# Refining a minibinder against a SelT/SelW/SelH family protein

The target is a SelT/SelW/SelH family protein from Nitrospirota, or possibly one domain of it: MEISIEYCGACNYRPIASSLAIAIEKDLGIKPLLVHSTEIGALEVRVDNELIFSKKQTDHFPDHAGIIALLRKKK

The starting design is a minibinder of 72 residues: MNSSSLSKRKQRLLDIFRKELRDYAKEKGASKEIKELIRIGIEETEINLEEFDKVTEEGVKEAAEAFKKMLN

This is the structural model for those sequences.
Amino acid sequence: MEISIEYCGACNYRPIASSLAIAIEKDLGIKPLLVHSTEIGALEVRVDNELIFSKKQTDHFPDHAGIIALLRKKK
Amino acid sequence: MNSSSLSKRKQRLLDIFRKELRDYAKEKGASKEIKELIRIGIEETEINLEEFDKVTEEGVKEAAEAFKKMLN
Repeated sequence: MEISIEYCGACNYRPIASSLAIAIEKDLGIKPLLVHSTEIGALEVRVDNELIFSKKQTDHFPDHAGIIALLRKKK
Repeated sequence: MNSSSLSKRKQRLLDIFRKELRDYAKEKGASKEIKELIRIGIEETEINLEEFDKVTEEGVKEAAEAFKKMLN
């Protein structure tokens, strides 16, 4: 199970992506890969390359508990 | 001549993010765990600024607000 978080560098979303990654590793023991992006507004979480959360599509920032719940189900 | 303005600009942007989070930590009486996440967030912002020159002051402030919300 590989998790990635794509983040908009121009938006300064790297700290947001990193905070989510730390929470995921703490709860699930999996360290997500951080991937910077030139796409404006991107904050996109993938499991084995399947998109499970998209800030671009929902226009909301993720909450840690919500993402972790999705990851636990996506196995 | 603005030969060094890019480096000055990046430092000013980092200082804005740092001040927002330090003020938040002081106001909330942040736990050790929250303070460590803030320290990491500041370091990640520095990396972000080194990689992307197009970050704006408005963008840094908006990212700081979103970051604070994710800490809770």

The site centres on the target's stretch from Gly9 to Asn12 and the helix that follows, which presents Arg14, Pro15, Ile16 and Ile22. Target His36, on a strand, and Phe61, in a loop, lie alongside. The binder covers this surface mainly with its second and third helices and the loop between them.

Every structure and outcome here is computed rather than measured, with each effect judged by an interface score from a structure prediction model. Each round makes one or two substitutions in the baseline, the best design so far.

## The helices around target Asn12 and Pro15

Round 1 changes binder alanine 63 to glutamate, and computed binding goes down. In the third helix, Ala63 rests against target Asn12. Glutamate hydrogen-bonds to that residue and reaches target Tyr13, Pro15 and Ile16, while binder Phe67 loses touch with target Ser19. Placing a charge among largely nonpolar neighbours may cost more than the new bond returns.

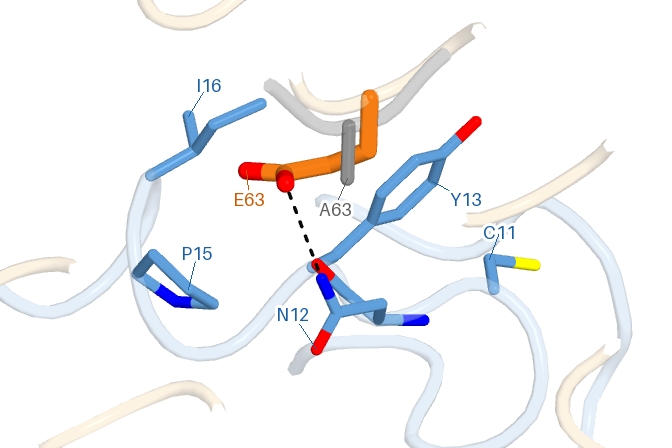
Alanine 63 to glutamate, with the old side chain in gray, the new one in orange, and target residues including Asn12, Pro15 and Ile16 in blue. Throughout, dashed lines are the polar contacts of just the one model drawn; the text follows the consensus of the predictions, so the two can differ.

Round 2 combines phenylalanine 52 to isoleucine with alanine 63 to histidine, and the result is far inferior by the score. In the baseline, binder Phe52 reaches from the loop to target Gly9 and His36, and Ala63 meets target Asn12. The variant cannot be placed reliably, so there are no new contacts to explain the drop.

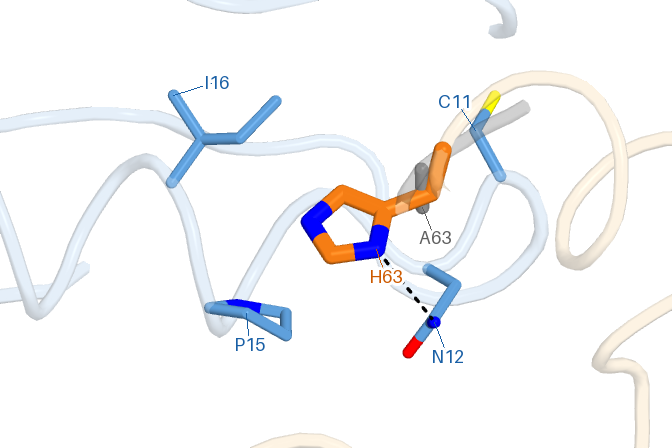
Alanine 63 to histidine, beside target Cys11, Asn12, Pro15 and Ile16.

In round 3, threonine 45 to methionine leaves computed binding about level. From the second helix, methionine keeps threonine's contact with target Asn12 and extends to Pro15, while binder Phe52 replaces Val55 against target Ala10. A flexible side chain appears to fit here without adding much, and the starting design remains the baseline.

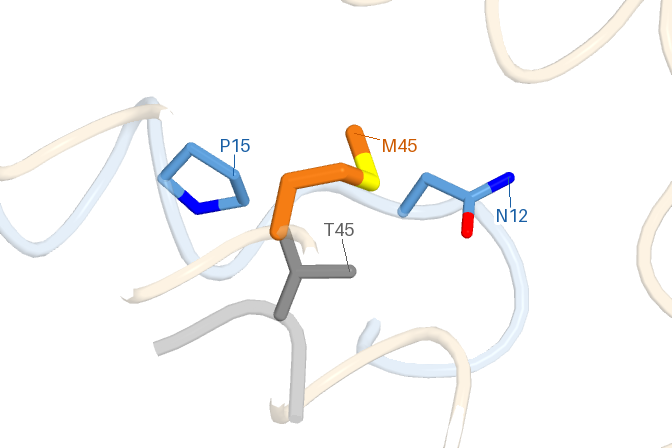
Threonine 45 to methionine, with target Asn12 and Pro15.

Round 4 pairs phenylalanine 17 to leucine with glutamate 51 to threonine, and computed binding falls sharply. Binder Phe17, in the first helix, lies against target Pro15, whereas Glu51, at the end of the second, only grazes target Tyr7, Arg14 and His36. No dependable arrangement emerges for the variant, and the two effects cannot be separated.

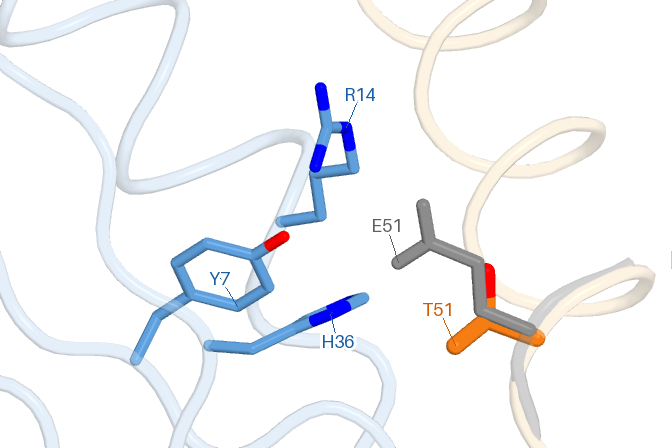
Glutamate 51 to threonine, near target Tyr7, Arg14 and His36.

Round 5 repeats phenylalanine 17 to leucine, now with glutamate 51 to tyrosine, and is also far inferior by the score. Again the binder's placement is uncertain. Losing the aromatic ring against target Pro15 could be the common cause, but both rounds also remove the charge of binder Glu51.

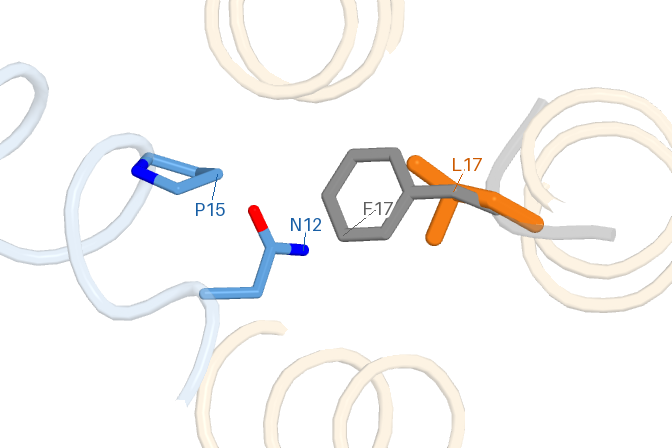
Phenylalanine 17 to leucine, with target Asn12 and Pro15.

## The binder's loop and the surroundings of target Arg14

Round 6 changes phenylalanine 52 to leucine, and computed binding goes up. Leucine keeps the loop's contacts with target Gly9 and His36. Nearby, binder Asn48 now hydrogen-bonds to target Asn12 instead of simply resting on it, and releases the backbone of target Arg14. Leucine may fit this spot more easily than the rigid ring does. The Leu52 design becomes the baseline.

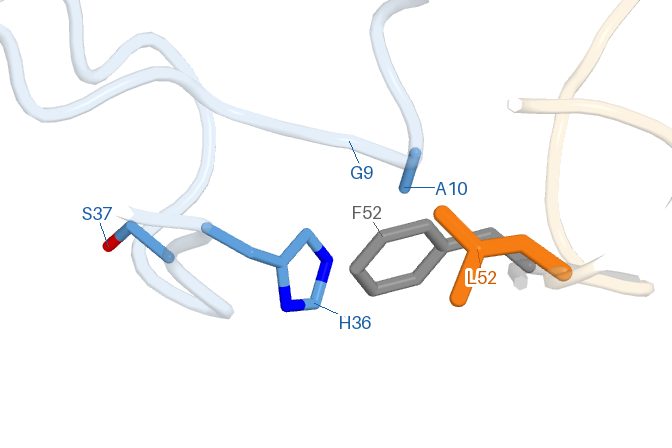
Phenylalanine 52 to leucine, beside target Gly9, Ala10 and His36.

Round 7 makes two substitutions, glutamate 44 to methionine and isoleucine 47 to glutamate, and computed binding drops steeply. In the second helix, Glu44 lies along target Arg14, Pro15 and Ser18 and forms a salt bridge with the arginine. Methionine keeps only the packing, while Glu47 trades isoleucine's nonpolar contact with Arg14 for a salt bridge. The arginine seems to care where its charged and nonpolar partners sit.

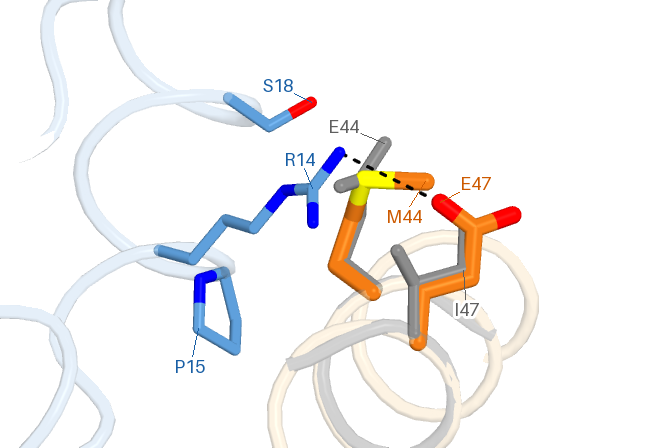
Glutamate 44 to methionine and isoleucine 47 to glutamate, around target Arg14, Pro15 and Ser18.

With glutamate 44 to aspartate and methionine 70 to phenylalanine, round 8 is markedly inferior by the score. Asp44 retains the salt bridge to target Arg14 and hydrogen-bonds to Ser18, but binder Glu51 loses the bridge it makes to that arginine in the baseline. In the third helix, Phe70 keeps methionine's contacts with target Ile16 and His64 and adds Ser19 and Pro62. Either the shorter acid or the bulkier ring could be responsible.

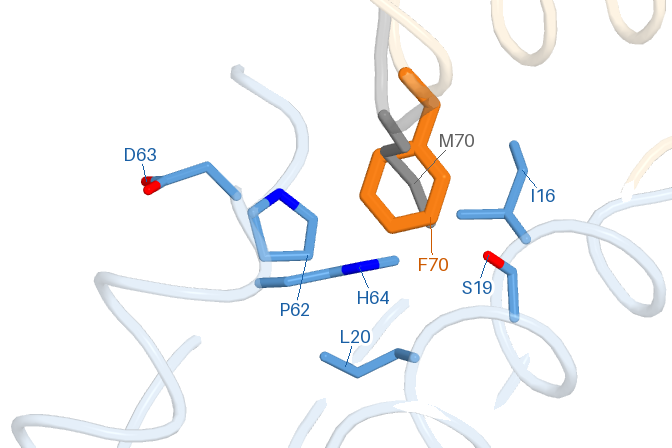
Methionine 70 to phenylalanine, among target Ile16, Ser19, Pro62 and His64.

Round 9 takes threonine 45 to phenylalanine and asparagine 48 to serine, and computed binding goes down a long way. Phe45 touches target Asn12 and Pro15 but lacks threonine's hydrogen bond to Asn12. Ser48 still touches target Arg14, without asparagine's bonds to Asn12 and the Gly9 backbone. Binder Ile47 and Glu51 also lose their hold on Arg14, and Leu52 leaves target His36, suggesting that the whole patch loosens.

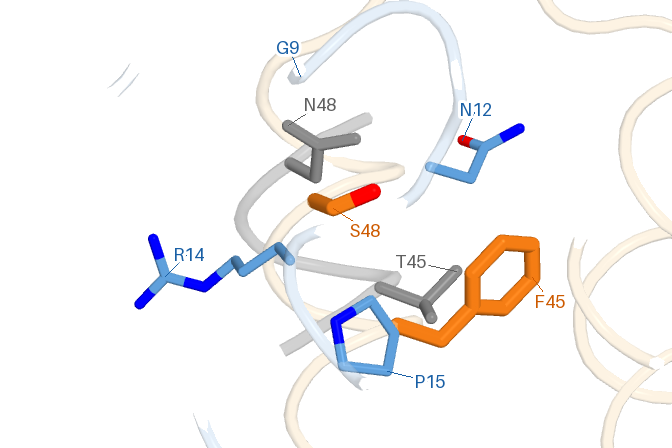
Asparagine 48 to serine and threonine 45 to phenylalanine, with target Gly9, Asn12, Arg14 and Pro15.

In round 10, glutamate 51 to tyrosine and glutamate 62 to leucine give a design far inferior by the score. The baseline's Glu51 pairs with target Arg14, and its Glu62, in the third helix, leans on target Phe61. Tyrosine cannot supply that salt bridge, although without a trustworthy model of the complex this explanation is tentative.

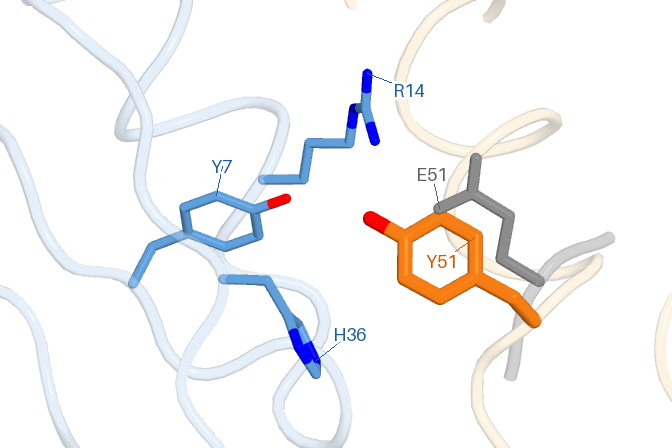
Glutamate 51 to tyrosine, laid onto the baseline's pose beside target Tyr7, Arg14 and His36.

Round 11 changes glutamate 51 to proline and valine 55 to isoleucine, and computed binding falls heavily. Proline removes the charge facing target Arg14 and may distort the helix end, while isoleucine enlarges a loop residue that sits on target Ala10. The prediction settles on no clear placement, leaving the cause open.

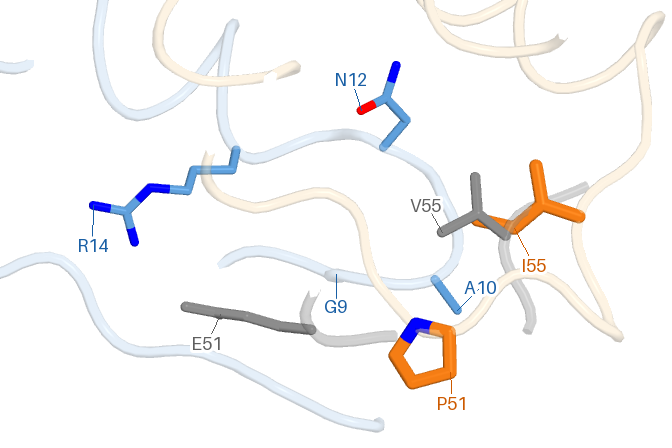
Valine 55 to isoleucine and glutamate 51 to proline, near target Gly9, Ala10, Asn12 and Arg14.

## Along the target from Gly9 to Ser18

Round 12 tests threonine 45 to serine, which is inferior by the score. Serine keeps the hydrogen bond to target Asn12 but loses threonine's packing there. Binder Asn48 bonds to target His36 in place of the Gly9 backbone, and binder Glu51 gains contacts with target Ala10 and His36. Meanwhile, binder Glu44 and Ile47 come away from target Pro15 and Arg14, respectively. In this baseline, the missing methyl group may let the helix shift.

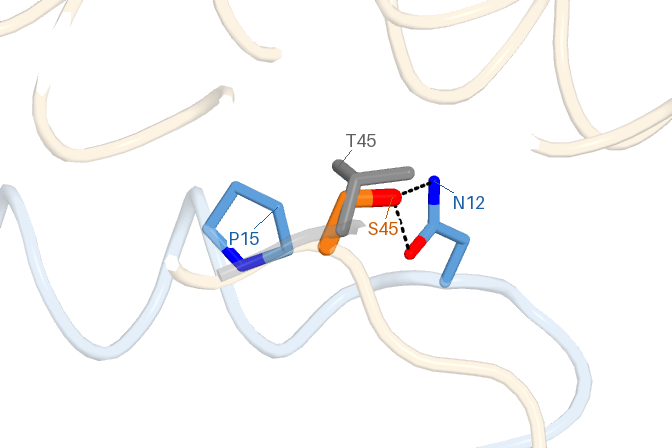
Threonine 45 to serine, with target Asn12 and Pro15.

Round 13 joins leucine 52 to tryptophan with methionine 70 to leucine, and computed binding goes down sharply. Trp52 touches target Gly9, Ala10 and Thr38 but leaves His36, and Leu70 keeps target Ile16 but misses His64. Binder Asn48 rearranges its bonds and Glu51 gains one to target Tyr7. Farther off, binder Glu33 loses its salt bridge to target Lys26, and Phe67 its contact with target Ser19. Either substitution might unsettle the fit.

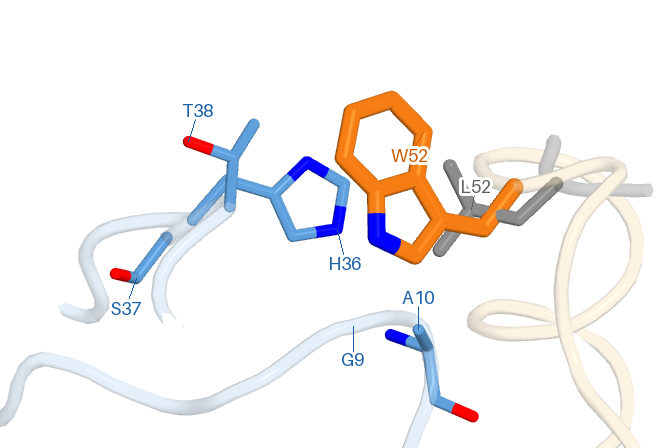
Leucine 52 to tryptophan, beside target Gly9, Ala10, His36 and Thr38.

Threonine 45 to leucine and valine 60 to glutamine make round 14 far inferior by the score. Leu45 cannot keep threonine's hydrogen bond and hardly reaches target Asn12, while Gln60, in the third helix, bonds to Asn12 where valine only brushed it. Despite some new contacts elsewhere, the binder loses the same ones with target Gly9, Arg14 and Pro15 as in round 12, which suggests a similar shift.

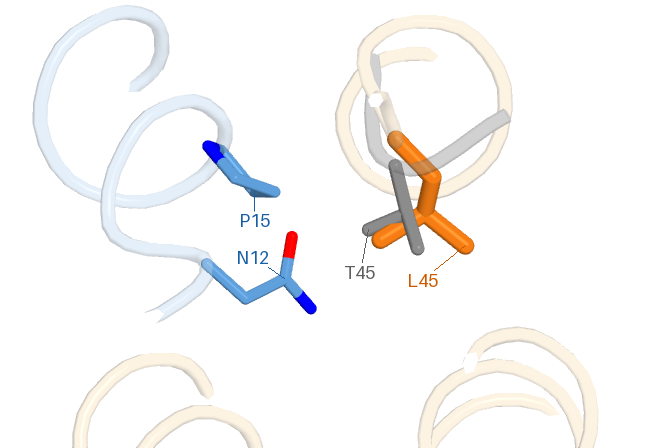
Threonine 45 to leucine, with target Asn12 and Pro15.

Round 15 changes glutamate 44 to glutamine and glutamate 62 to aspartate, and computed binding is essentially unchanged. Gln44 preserves the packing against target Arg14, Pro15 and Ser18, with a hydrogen bond replacing the salt bridge. Asp62 no longer holds onto target Phe61. Taken with rounds 7 and 8, this hints that length and polarity matter more than charge at binder position 44. Neither substitution is kept.

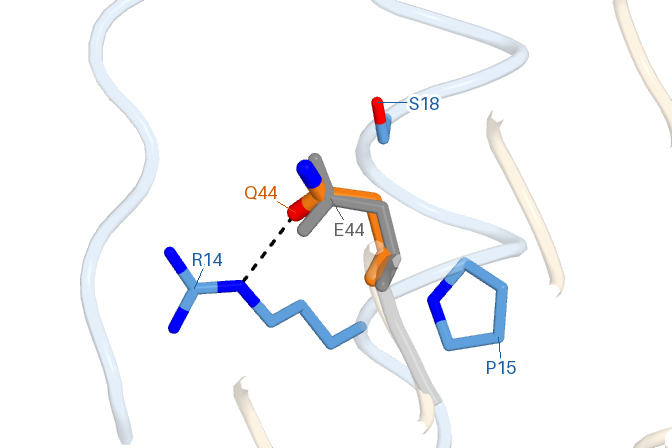
Glutamate 44 to glutamine, against target Arg14, Pro15 and Ser18.

In round 16, leucine 52 to aspartate with glycine 59 to arginine is superior by the score. Asp52 stays against target Gly9, adds Ala10, and hydrogen-bonds to His36 and the Ala10 backbone. Backbone amides near the start of a helix often suit a carboxylate. In the third helix, Arg59 lies against target Cys11, which glycine scarcely reached.

Binder Asn48 moves its hydrogen bond from target Asn12 to the Arg14 backbone, Glu51 bonds to target Tyr7, and Thr45 lets go of target Asn12. The gain belongs to the pair, and both substitutions enter the baseline.

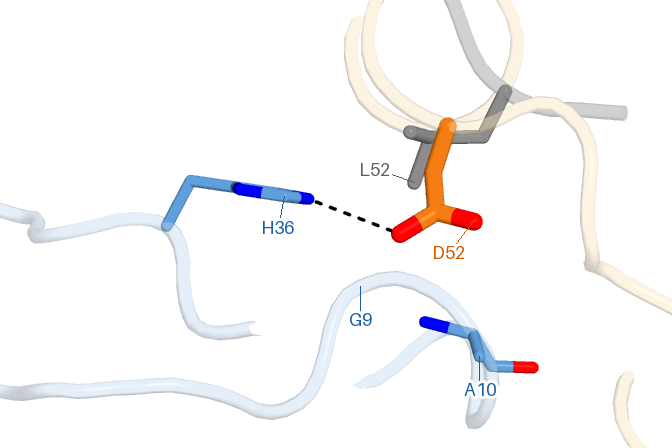
Leucine 52 to aspartate, beside target Gly9, Ala10 and His36.

## The helix faces opposite target Lys26 and Asn12

Round 17 changes glutamate 33 to lysine and glycine 41 to lysine, both in the second helix, and computed binding plunges. The first turns the salt bridge partner of target Lys26 into a like charge, and the second puts a long side chain where glycine just skirts target Pro15. Repulsion and crowding are plausible, but the modelled complex is too uncertain to show either.

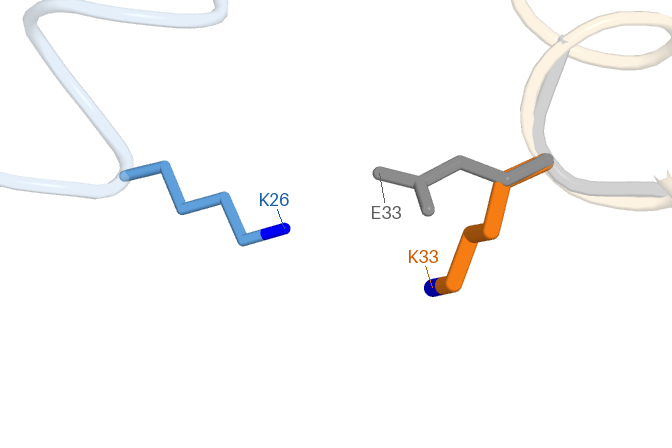
Glutamate 33 to lysine, laid onto the baseline's pose opposite target Lys26.

Round 18 combines threonine 45 to serine with alanine 63 to serine, and computed binding goes up. Ser45 hydrogen-bonds to target Asn12, which threonine only grazes in this baseline. Ser63 keeps alanine's packing on Asn12 and bonds to both its side chain and its backbone, while binder Asn48 gains a bond to the backbone of target Tyr13. Since Ser45 alone lowers computed binding in round 12, either its effect depends on its neighbours or Ser63 outweighs it. Both serines are kept.

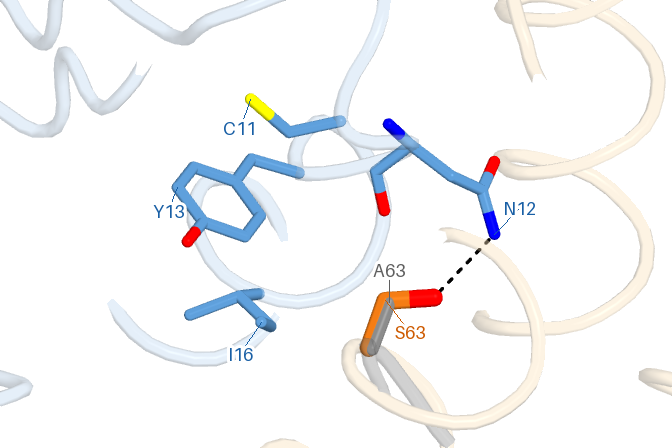
Alanine 63 to serine, among target Cys11, Asn12, Tyr13 and Ile16.

## The interface as a whole

The best design comes from round 18 and carries Ser45, Asp52, Arg59 and Ser63. It is far superior to the start by the score, and its interface is predicted with confidence.

Its sequence is: MNSSSLSKRKQRLLDIFRKELRDYAKEKGASKEIKELIRIGIEESEINLEEDDKVTEERVKESAEAFKKMLN

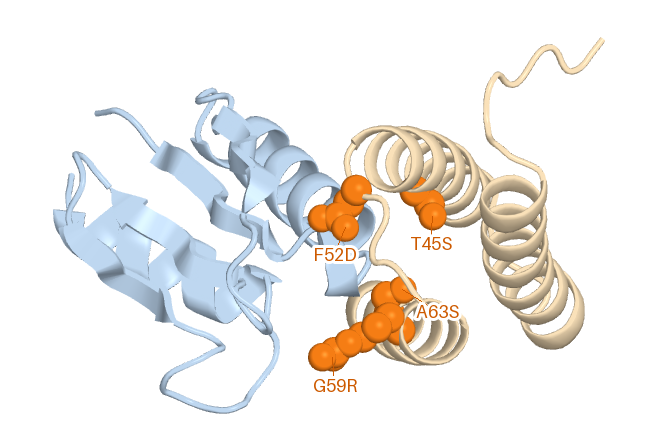
The whole final complex, with the target in pale blue, the binder in pale orange, and side chains that differ from the start as orange spheres.

The predictions favor compact polar side chains around the target's Gly9 to Arg14 stretch. Serines at binder positions 45 and 63 together engage target Asn12, and Asn48 bonds to the target backbone. Binder Asp52 meets target Ala10 and His36, accompanied by Arg59 on target Cys11. For target Arg14, they favor glutamate or perhaps glutamine at binder position 44, isoleucine at 47 and glutamate at 51.

Around this polar centre, the favored design keeps nonpolar cover: binder Phe17 and Phe67 on target Pro15, Phe67 and Met70 on target Ile16, and Leu37 and Ile40 on target Ile22. Binder Glu33 supplies an acid opposite target Lys26.

The predictions disfavor glutamate at binder position 63. On the weaker evidence of paired substitutions, they also discourage replacing Phe17, Asn48, Glu51 or Met70, putting tryptophan at 52, or placing lysines at 33 and 41.